Biochemist: The target is a glutaredoxin from Gammaproteobacteria: MSEIIIYAKDYCPYCKTAKALMKSLNWQFHEIDVTHNATAFAEMVSLSQRKTVPQIFIKGEHIGGCDDFKAYLKQRGALSVSGDE

The starting design is a 92-residue minibinder: SEALAALGGLTAENLLADIREMAGPGEEPTAEQYEEMLESMVRSIPPEVAEEVLRRLERMLERGEVEESPEARRYLRRAVRRARRRLRRRMQ

The two are predicted to dock like this:
């Protein structure tokens, strides 16, 4: 199993989607809530160079947000999606 | 900004950025995307915080600080009005 870190906000539907995908794959992840945590938010911005959530890291590599994570899964054959060739 | 860092990731500006991300590159948010995000926020966070975010969004709209098209701004305004109504029901 790979080390997965997701920076998220409580209310964000795309964060919930990304976490649901990880759970459906039985993947373990560490969630860092940035909603009310200025230090965690600044850390996310520093590491990702983005101010939006989610931001997902796998084994230290910045994967990106929810759409990037879905693309990552398609490339690995872990997710079947509409519009994929 | 220092104010954004002090409040964490929850500001009106950051919320709008999150919604724009949902829309994707070169796209403006749909009415459904605005409504989904604001409804989720109101349901998930303390009501006084949600109220402050909604009031800031309204002020941004009134001052012309929302850069989307007039149609997208109308969608946001509708979503804010609906979210405020929902929030008031919870607070009663």
């Amino acid at each position: 199993m790979s080390e997965i870190i997701i920076y998220a906000k409580d209310y964000c539907p795309y964060c919930k989607t990304a976490k649901a995908l990880m759970k459906s794959l039985n993947w373990q992840f560490h969630e860092i809530d940035v909603t009310h945590n200025a230090t965690a938010f600044a850390e996310m911005v520093s590491l990702s160079q983005r101010k939006t959530v989610p931001q997902i890291f796998i084994k230290g590599e910045h994967i990106g947000g929810c759409d990037d994570f879905k693309a990552y899964l398609k490339q690995r054959g872990a997710l079947s999606v509409s519009g994929d060739e | 900004s220092e104010a954004l860092a002090a409040l964490g990731g929850l500001t009106a500006e950051n919320l709008l950025a999150d919604i724009r991300e949902m829309a994707g590159p070169g796209e403006e948010p749909t009415a459904e995307q605005y409504e989904e995000m604001l409804e989720s926020m109101v349901r998930s966070i303390p009501p006084e915080v949600a109220e402050e975010v909604l009031r800031r969004l309204e002020r941004m709209l009134e001052r012309g600080e929302v850069e989307e098209s007039p149609e997208a701004r109308r969608y946001l305004r509708r979503a804010v009005r609906r979210a405020r109504r929902r929030l008031r029901r919870r607070m009663q």

Where is the site?

Structural biologist: It spans target K9 to K16, the stretch from V34 to F41, R50 to Q55, and G64, G65 and D68, much of it in loops. All structures and binding outcomes here are computed predictions, not measurements. The starting design has no reliable placement on the target.

Biochemist: Then the first candidate, with binder changes G9H+E36Y+S44Y, replaces residues with no assignable contacts. How does it fare?

Structural biologist: It is a poorer predicted binder than the start. Its placement is also uncertain, so contacts cannot explain why.

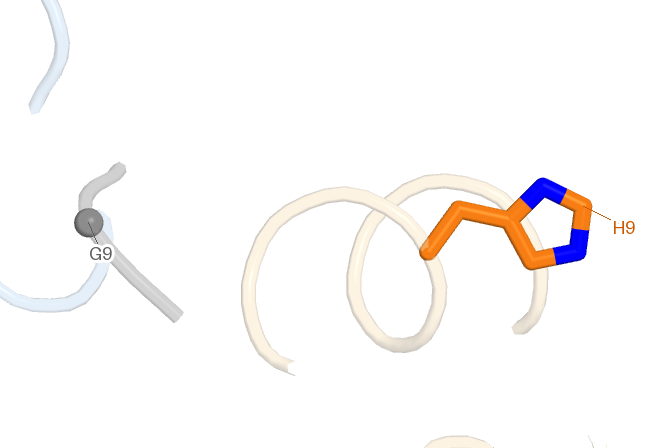
Close-up of G9H, with no target residue near enough to draw; in the close-ups, old side chains are gray, new ones orange and target residues blue. Here and below, any dashes link polar atoms that lie close in one sampled model; the text follows the consensus of the predictions, so the two can differ.

Biochemist: What about A5S+N14F+M37L, again on the unplaced start?

Structural biologist: Predicted affinity is lower. There is still no trustworthy interface to interpret, and the start remains the current lead.

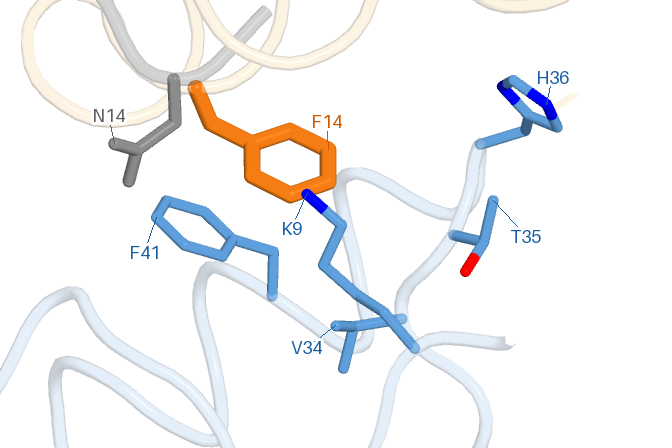
N14F, superimposed, with target K9, V34, T35, H36 and F41.

Biochemist: And I45V alone, in the loop after the binder's second helix?

Structural biologist: That is expected to be a stronger binder and becomes the current lead. A defined pose appears, with V45 against target H36. Valine keeps the branched, nonpolar character with one carbon fewer and may fit more easily, though that hardly explains the whole pose.

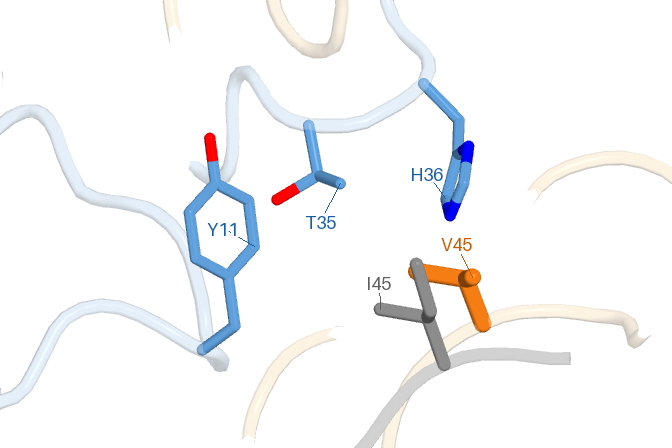
I45V with target Y11, T35 and H36.

Biochemist: Next is M22W, in the first helix. The methionine lies against target P13 and Y14, and its backbone hydrogen-bonds to Y14.

Structural biologist: Predicted affinity is much higher, and W22 is carried forward. It touches the same two residues, without the hydrogen bond. The broad, rigid indole probably covers the proline and tyrosine rings better than a flexible methionine does.

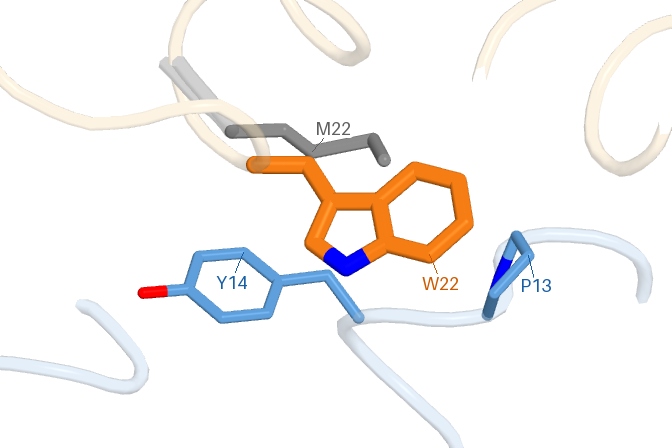
M22W with target P13 and Y14.

Biochemist: Now L10S+V45S. Binder L10 rests on target Y11 and T35, sharing a backbone hydrogen bond with T35, while V45 meets target H36.

Structural biologist: This is a far poorer predicted binder, with no dependable pose. Two nonpolar contacts give way to small polar side chains, a plausible cause, but I cannot divide the blame.

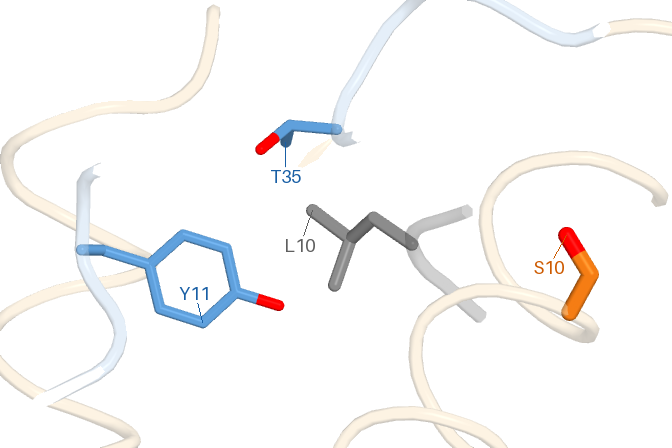
L10S, overlaid on the earlier pose, with target Y11 and T35.

Biochemist: In E21M+S40H, the glutamate touches target Y14 and T52. The serine sits against target Y11 and hydrogen-bonds to its backbone.

Structural biologist: Predicted affinity is much lower, and the placement becomes uncertain. Histidine may be too large where a small hydroxyl reaches the target backbone, although E21M could contribute too.

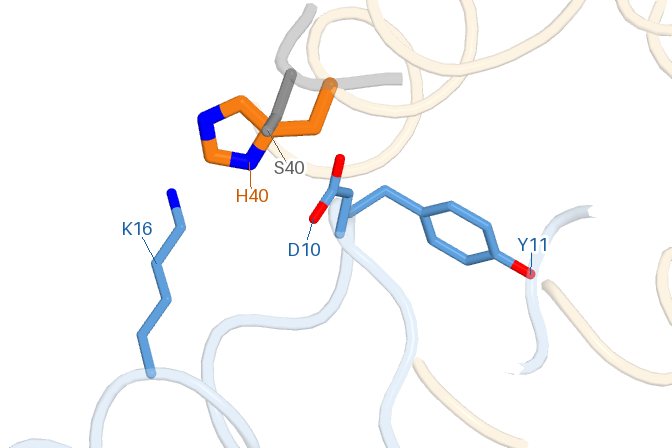
S40H with target D10, Y11 and K16.

Biochemist: How about A5L+A6Y+W22Y? Binder A5 grazes target A38, A6 has no consistent partner, and W22 covers target P13 and Y14.

Structural biologist: It is expected to be a weaker binder. L5 makes no lasting contact, and Y6 only brushes target H36. Y22 touches target Y14 and hydrogen-bonds to it through the backbone, but misses P13. The smaller ring may cover too little, though it is one of three changes.

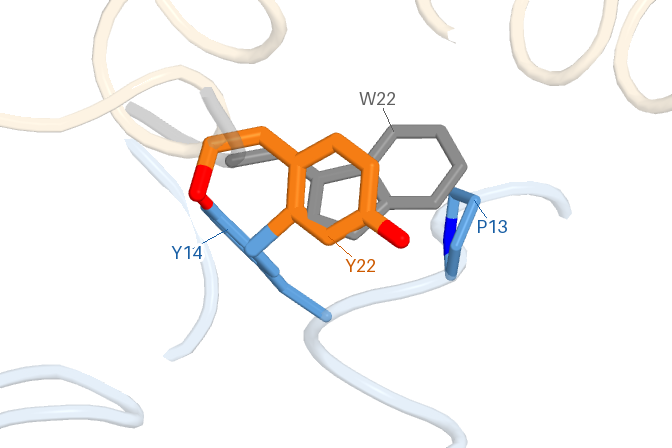
W22Y with target P13 and Y14.

Biochemist: What does L10Q do alone, given the leucine's contacts with target Y11 and T35?

Structural biologist: It makes a much poorer predicted binder. Q10 has no stable contact, the pose moves, and binder G9 loses its hydrogen bonds to target K9, V34 and T35. New contacts from binder D18 and W22 do not compensate. I infer that leucine's nonpolar bulk anchors this loop, letting its backbone pair with the target.

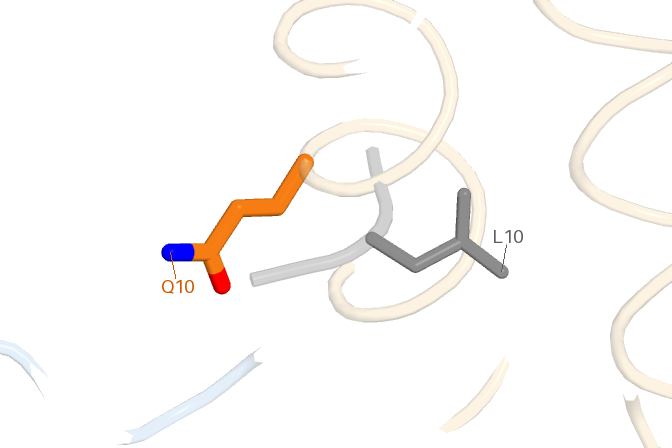
L10Q, superimposed, with no target residue near enough to draw.

Biochemist: Consider D18A+W22M+V45E. Binder D18 forms a salt bridge with target K9 and a hydrogen bond to the target's V53 backbone. W22 lies on target P13 and Y14, and V45 on target H36.

Structural biologist: Predicted affinity is far lower, with no reliable pose. Returning to methionine probably costs something, given the earlier comparison. Alanine also cannot make either of the aspartate's bonds, and glutamate puts charge at a nonpolar contact, but their separate costs are unknown.

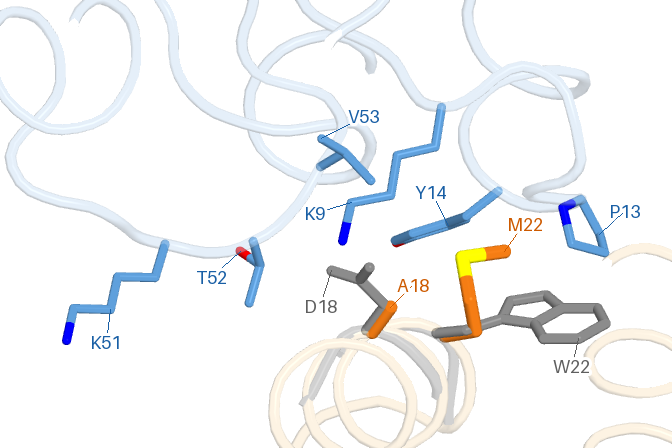
D18A and W22M, overlaid on the earlier pose, with target K9, P13, Y14, K51, T52 and V53.

Biochemist: And M37K? That methionine, in the second helix, nestles against target Y11, C12 and P13.

Structural biologist: It is expected to be a much weaker binder, and the model cannot place it securely. Lysine is similarly long and flexible, so the likely problem is burying its charge against a largely nonpolar patch.

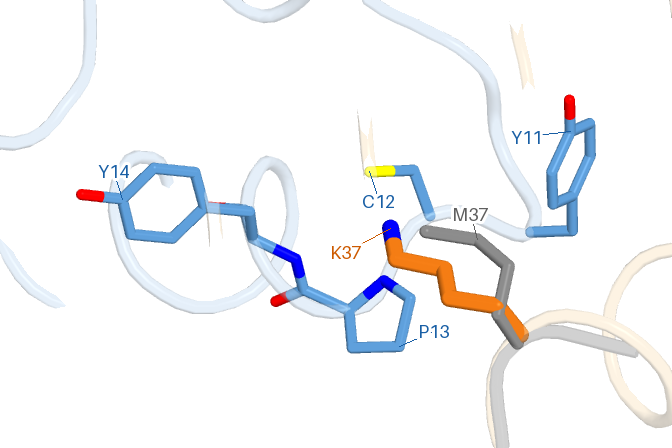
M37K, overlaid on the earlier pose, with target Y11, C12, P13 and Y14.

Biochemist: Then L7Q+E21S. Binder L7 skims target T35 and H36, and E21 reaches target Y14 and T52.

Structural biologist: Predicted affinity is much lower. Q7 has no persistent contact, and S21 keeps only T52. Binder W22 gains contacts with target C12 and V53, but binder M37 loses C12 and P13. Either change could be disturbing how the helices sit.

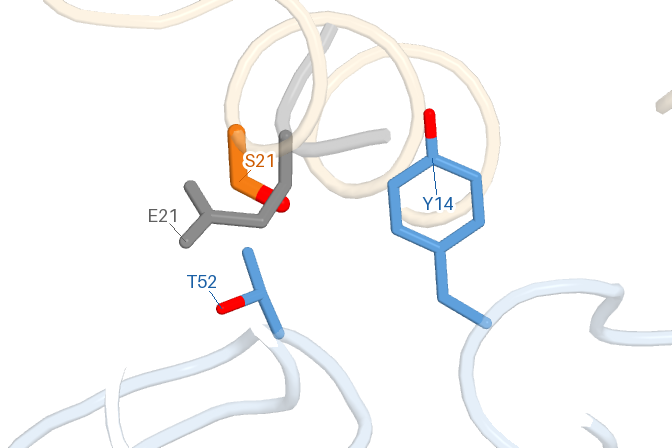
E21S with target Y14 and T52.

Biochemist: What of L10G+A17V? Binder L10 still meets target Y11 and T35, while A17 just reaches target T52.

Structural biologist: It is a far poorer predicted binder. Neither new residue holds a contact, the binder shifts, and its G9 loses all its hydrogen bonds to the target. The resemblance to L10Q points to the missing leucine, without clearing A17V.

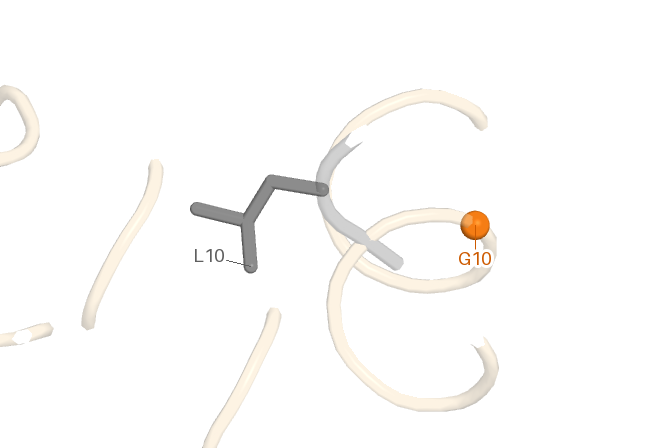
L10G, superimposed, with no target residue near enough to draw.

Biochemist: Next, A5K+G8N+G9D. Binder A5 grazes target A38, and G8 lightly touches target V34 through A38, plus F41. G9 makes backbone hydrogen bonds to target K9, V34 and T35.

Structural biologist: Predicted affinity is far lower, and no pose is convincing. Glycine allows close approach and unusual backbone angles, so side chains here may obstruct the loop's fit. The three changes are not separable.

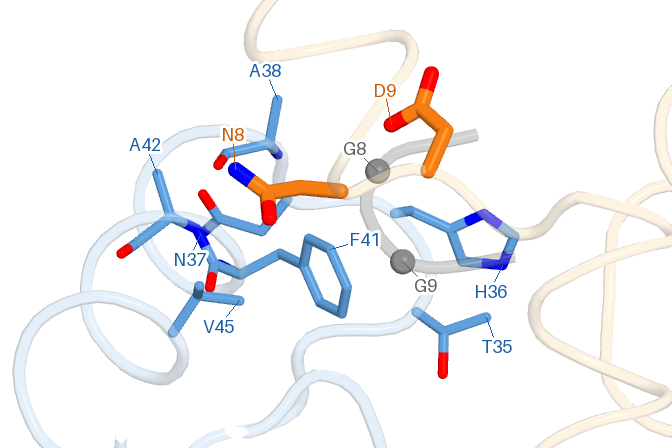
G9D and G8N, overlaid on the earlier pose, with target T35, H36, N37, A38 and F41.

Biochemist: In A5V+T11S+S44H, the alanine has that light contact with target A38, the threonine has no regular partner, and the serine brushes target Y11.

Structural biologist: This is a better predicted binder, and all three changes enter the current lead. V5 still only grazes A38 and S11 stays unengaged, while H44 lies against target D10 and Y11. Its ring offers the tyrosine more surface than serine does, a likely but unisolated source of the gain.

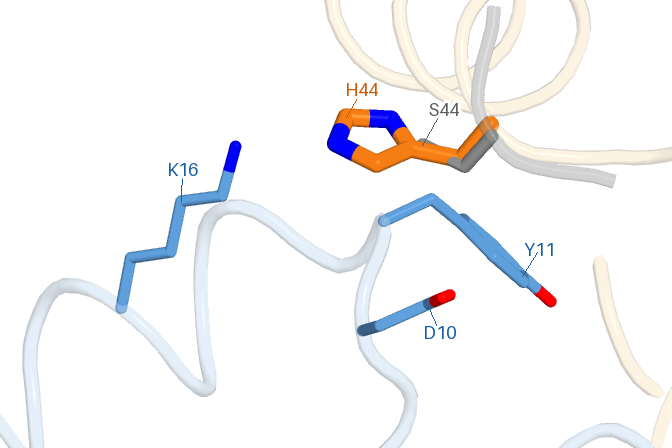
S44H with target D10, Y11 and K16.

Biochemist: From there, V5I+A6L+E36N? Binder V5 and A6 both skim target A38, and E36 rests on target P13.

Structural biologist: It is expected to be a much weaker binder. None of the replacements keeps a contact. Binder M37 also loses target C12, and binder S40 no longer rests against target Y11. The shorter asparagine may miss the proline, or the enlarged loop residues may unsettle the fit.

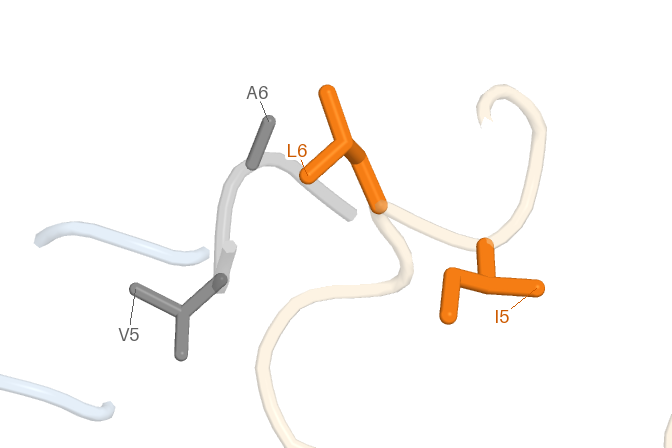
V5I and A6L, superimposed, with no target residue near enough to draw.

Biochemist: And E21D+E36Y+M41H? In the current lead, those residues touch target T52, P13 and Y11, respectively.

Structural biologist: Predicted affinity is much lower, leaving the placement unresolved. Aspartate shortens the reach, tyrosine adds bulk, and histidine makes a nonpolar contact more polar. Any of these could matter.

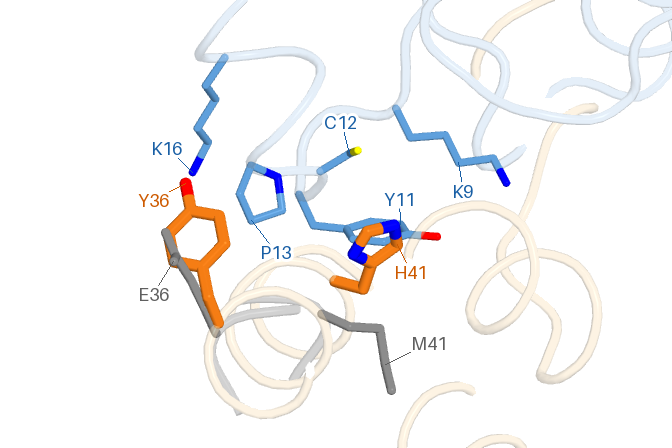
E36Y and M41H, overlaid on the earlier pose, with target K9, Y11, C12, P13 and K16.

Biochemist: Take L7H+G9Q+A17N. Binder L7 brushes target T35, H36 and N37, G9 has its three backbone partners, and A17 grazes target T52.

Structural biologist: That is a much poorer predicted binder. H7 meets target H36, and N17 still grazes T52. Q9 keeps the bond to target K9 and touches T35 and F41, but its backbone pairing with V34 and T35 disappears. The pose shifts, with binder L10 losing target T35 and binder E36 losing P13. The new side-chain contacts seem a poor substitute for that pairing.

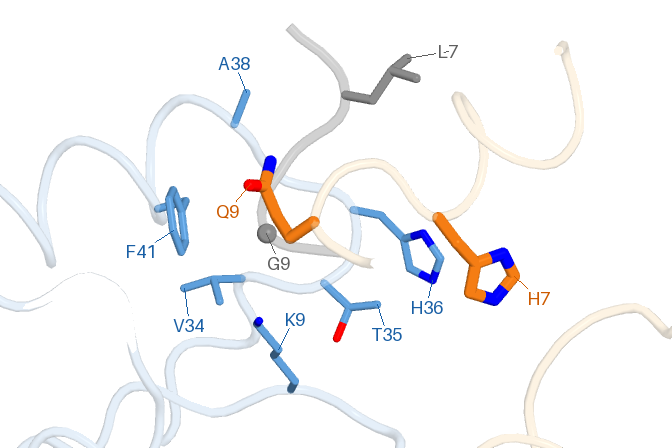
G9Q and L7H with target K9, V34, T35, H36, A38 and F41.

Biochemist: What about A3E+E21W? Binder A3 has no consistent contact, and E21 touches only target T52.

Structural biologist: Predicted affinity is higher, making this the current lead. E3 remains unengaged, but W21 spreads across target Y14, R50, T52, V53 and G65 and hydrogen-bonds to the P54 backbone. Binder L7 gains a backbone bond with target A38, while H44 loses target D10. The indole, offering both a broad face and an NH donor, probably drives the gain, though it is not tested alone.

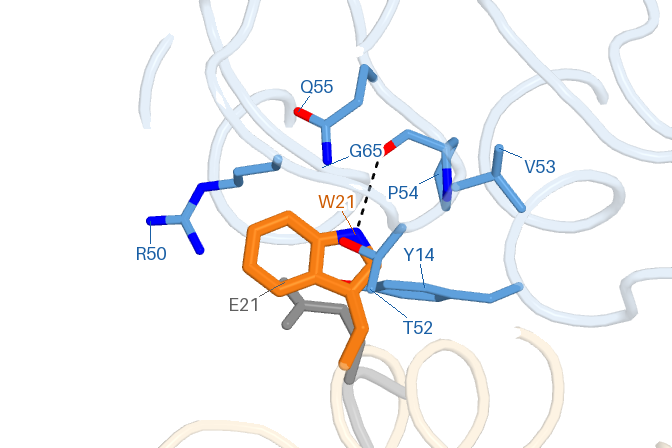
E21W with target Y14, R50, T52, V53, P54, Q55 and G65.

Biochemist: And G9W, where the glycine backbone bonds to target K9, V34 and T35?

Structural biologist: It is expected to be a far weaker binder. W9 touches target Y11, T35 and H36 but makes none of those bonds. Binder L7 and L10 lose their backbone pairing too, despite new hydrogen bonds from binder N14 to target K9 and K51. This single change suggests that the loop needs glycine to lie close against the target.

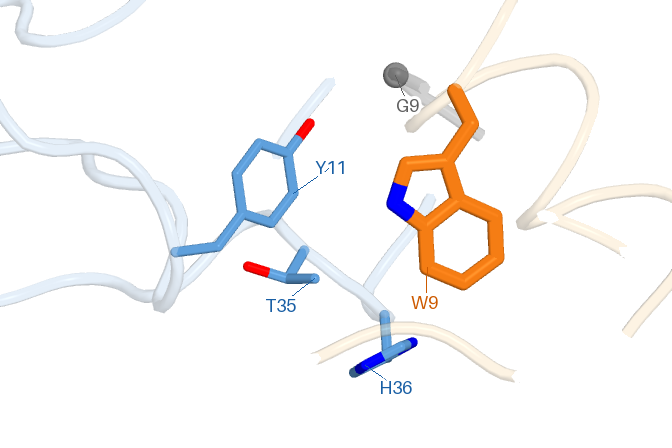
G9W, superimposed, with target Y11, T35 and H36.

Biochemist: Which design is best overall?

Structural biologist: The one carrying A3E+A5V+T11S+E21W+M22W+S44H+I45V. It is a far better predicted binder than the start, with a confidently modelled interface. Its sequence is: SEELVALGGLSAENLLADIRWWAGPGEEPTAEQYEEMLESMVRHVPPEVAEEVLRRLERMLERGEVEESPEARRYLRRAVRRARRRLRRRMQ

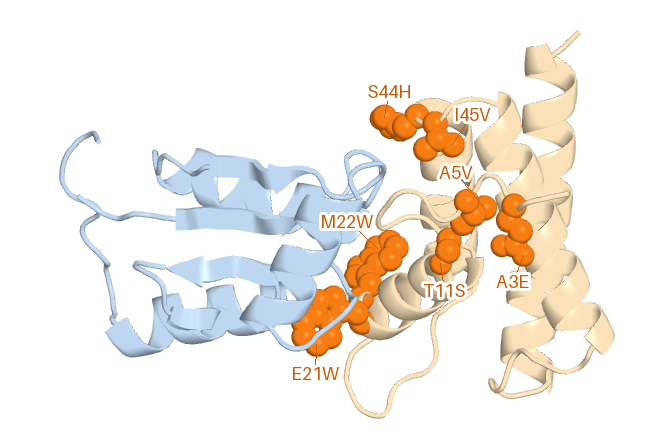
The final complex, with the target pale blue, the binder pale orange and side chains that differ from the start as orange spheres.

Biochemist: So what does this target want from a binder?

Structural biologist: The predictions favor a close-fitting loop whose backbone, at binder positions 7, 9 and 10, pairs with target V34, T35 and A38. That calls for glycine at 9 and a nonpolar leucine at 10.

On the first helix, they favor tryptophan at 22 over target P13 and Y14, and probably another at 21, reaching target Y14 and the R50 to P54 loop. Binder D18 supplies a negative partner for target K9.

On the second helix, they favor uncharged methionine at 37 against target Y11, C12 and P13. Binder S40, M41 and H44 also gather around target Y11, joined by V45, while E36 meets target P13. Of these, only valine is supported by a single change. Binder R43 sits near target K16, a possible repulsion that remains untested.

The predictions argue against side chains at binder position 9, polar residues or glycine at 10, positive charge at 37 and smaller residues at 22. Added contacts are not expected to help when they displace the loop's backbone hydrogen bonds.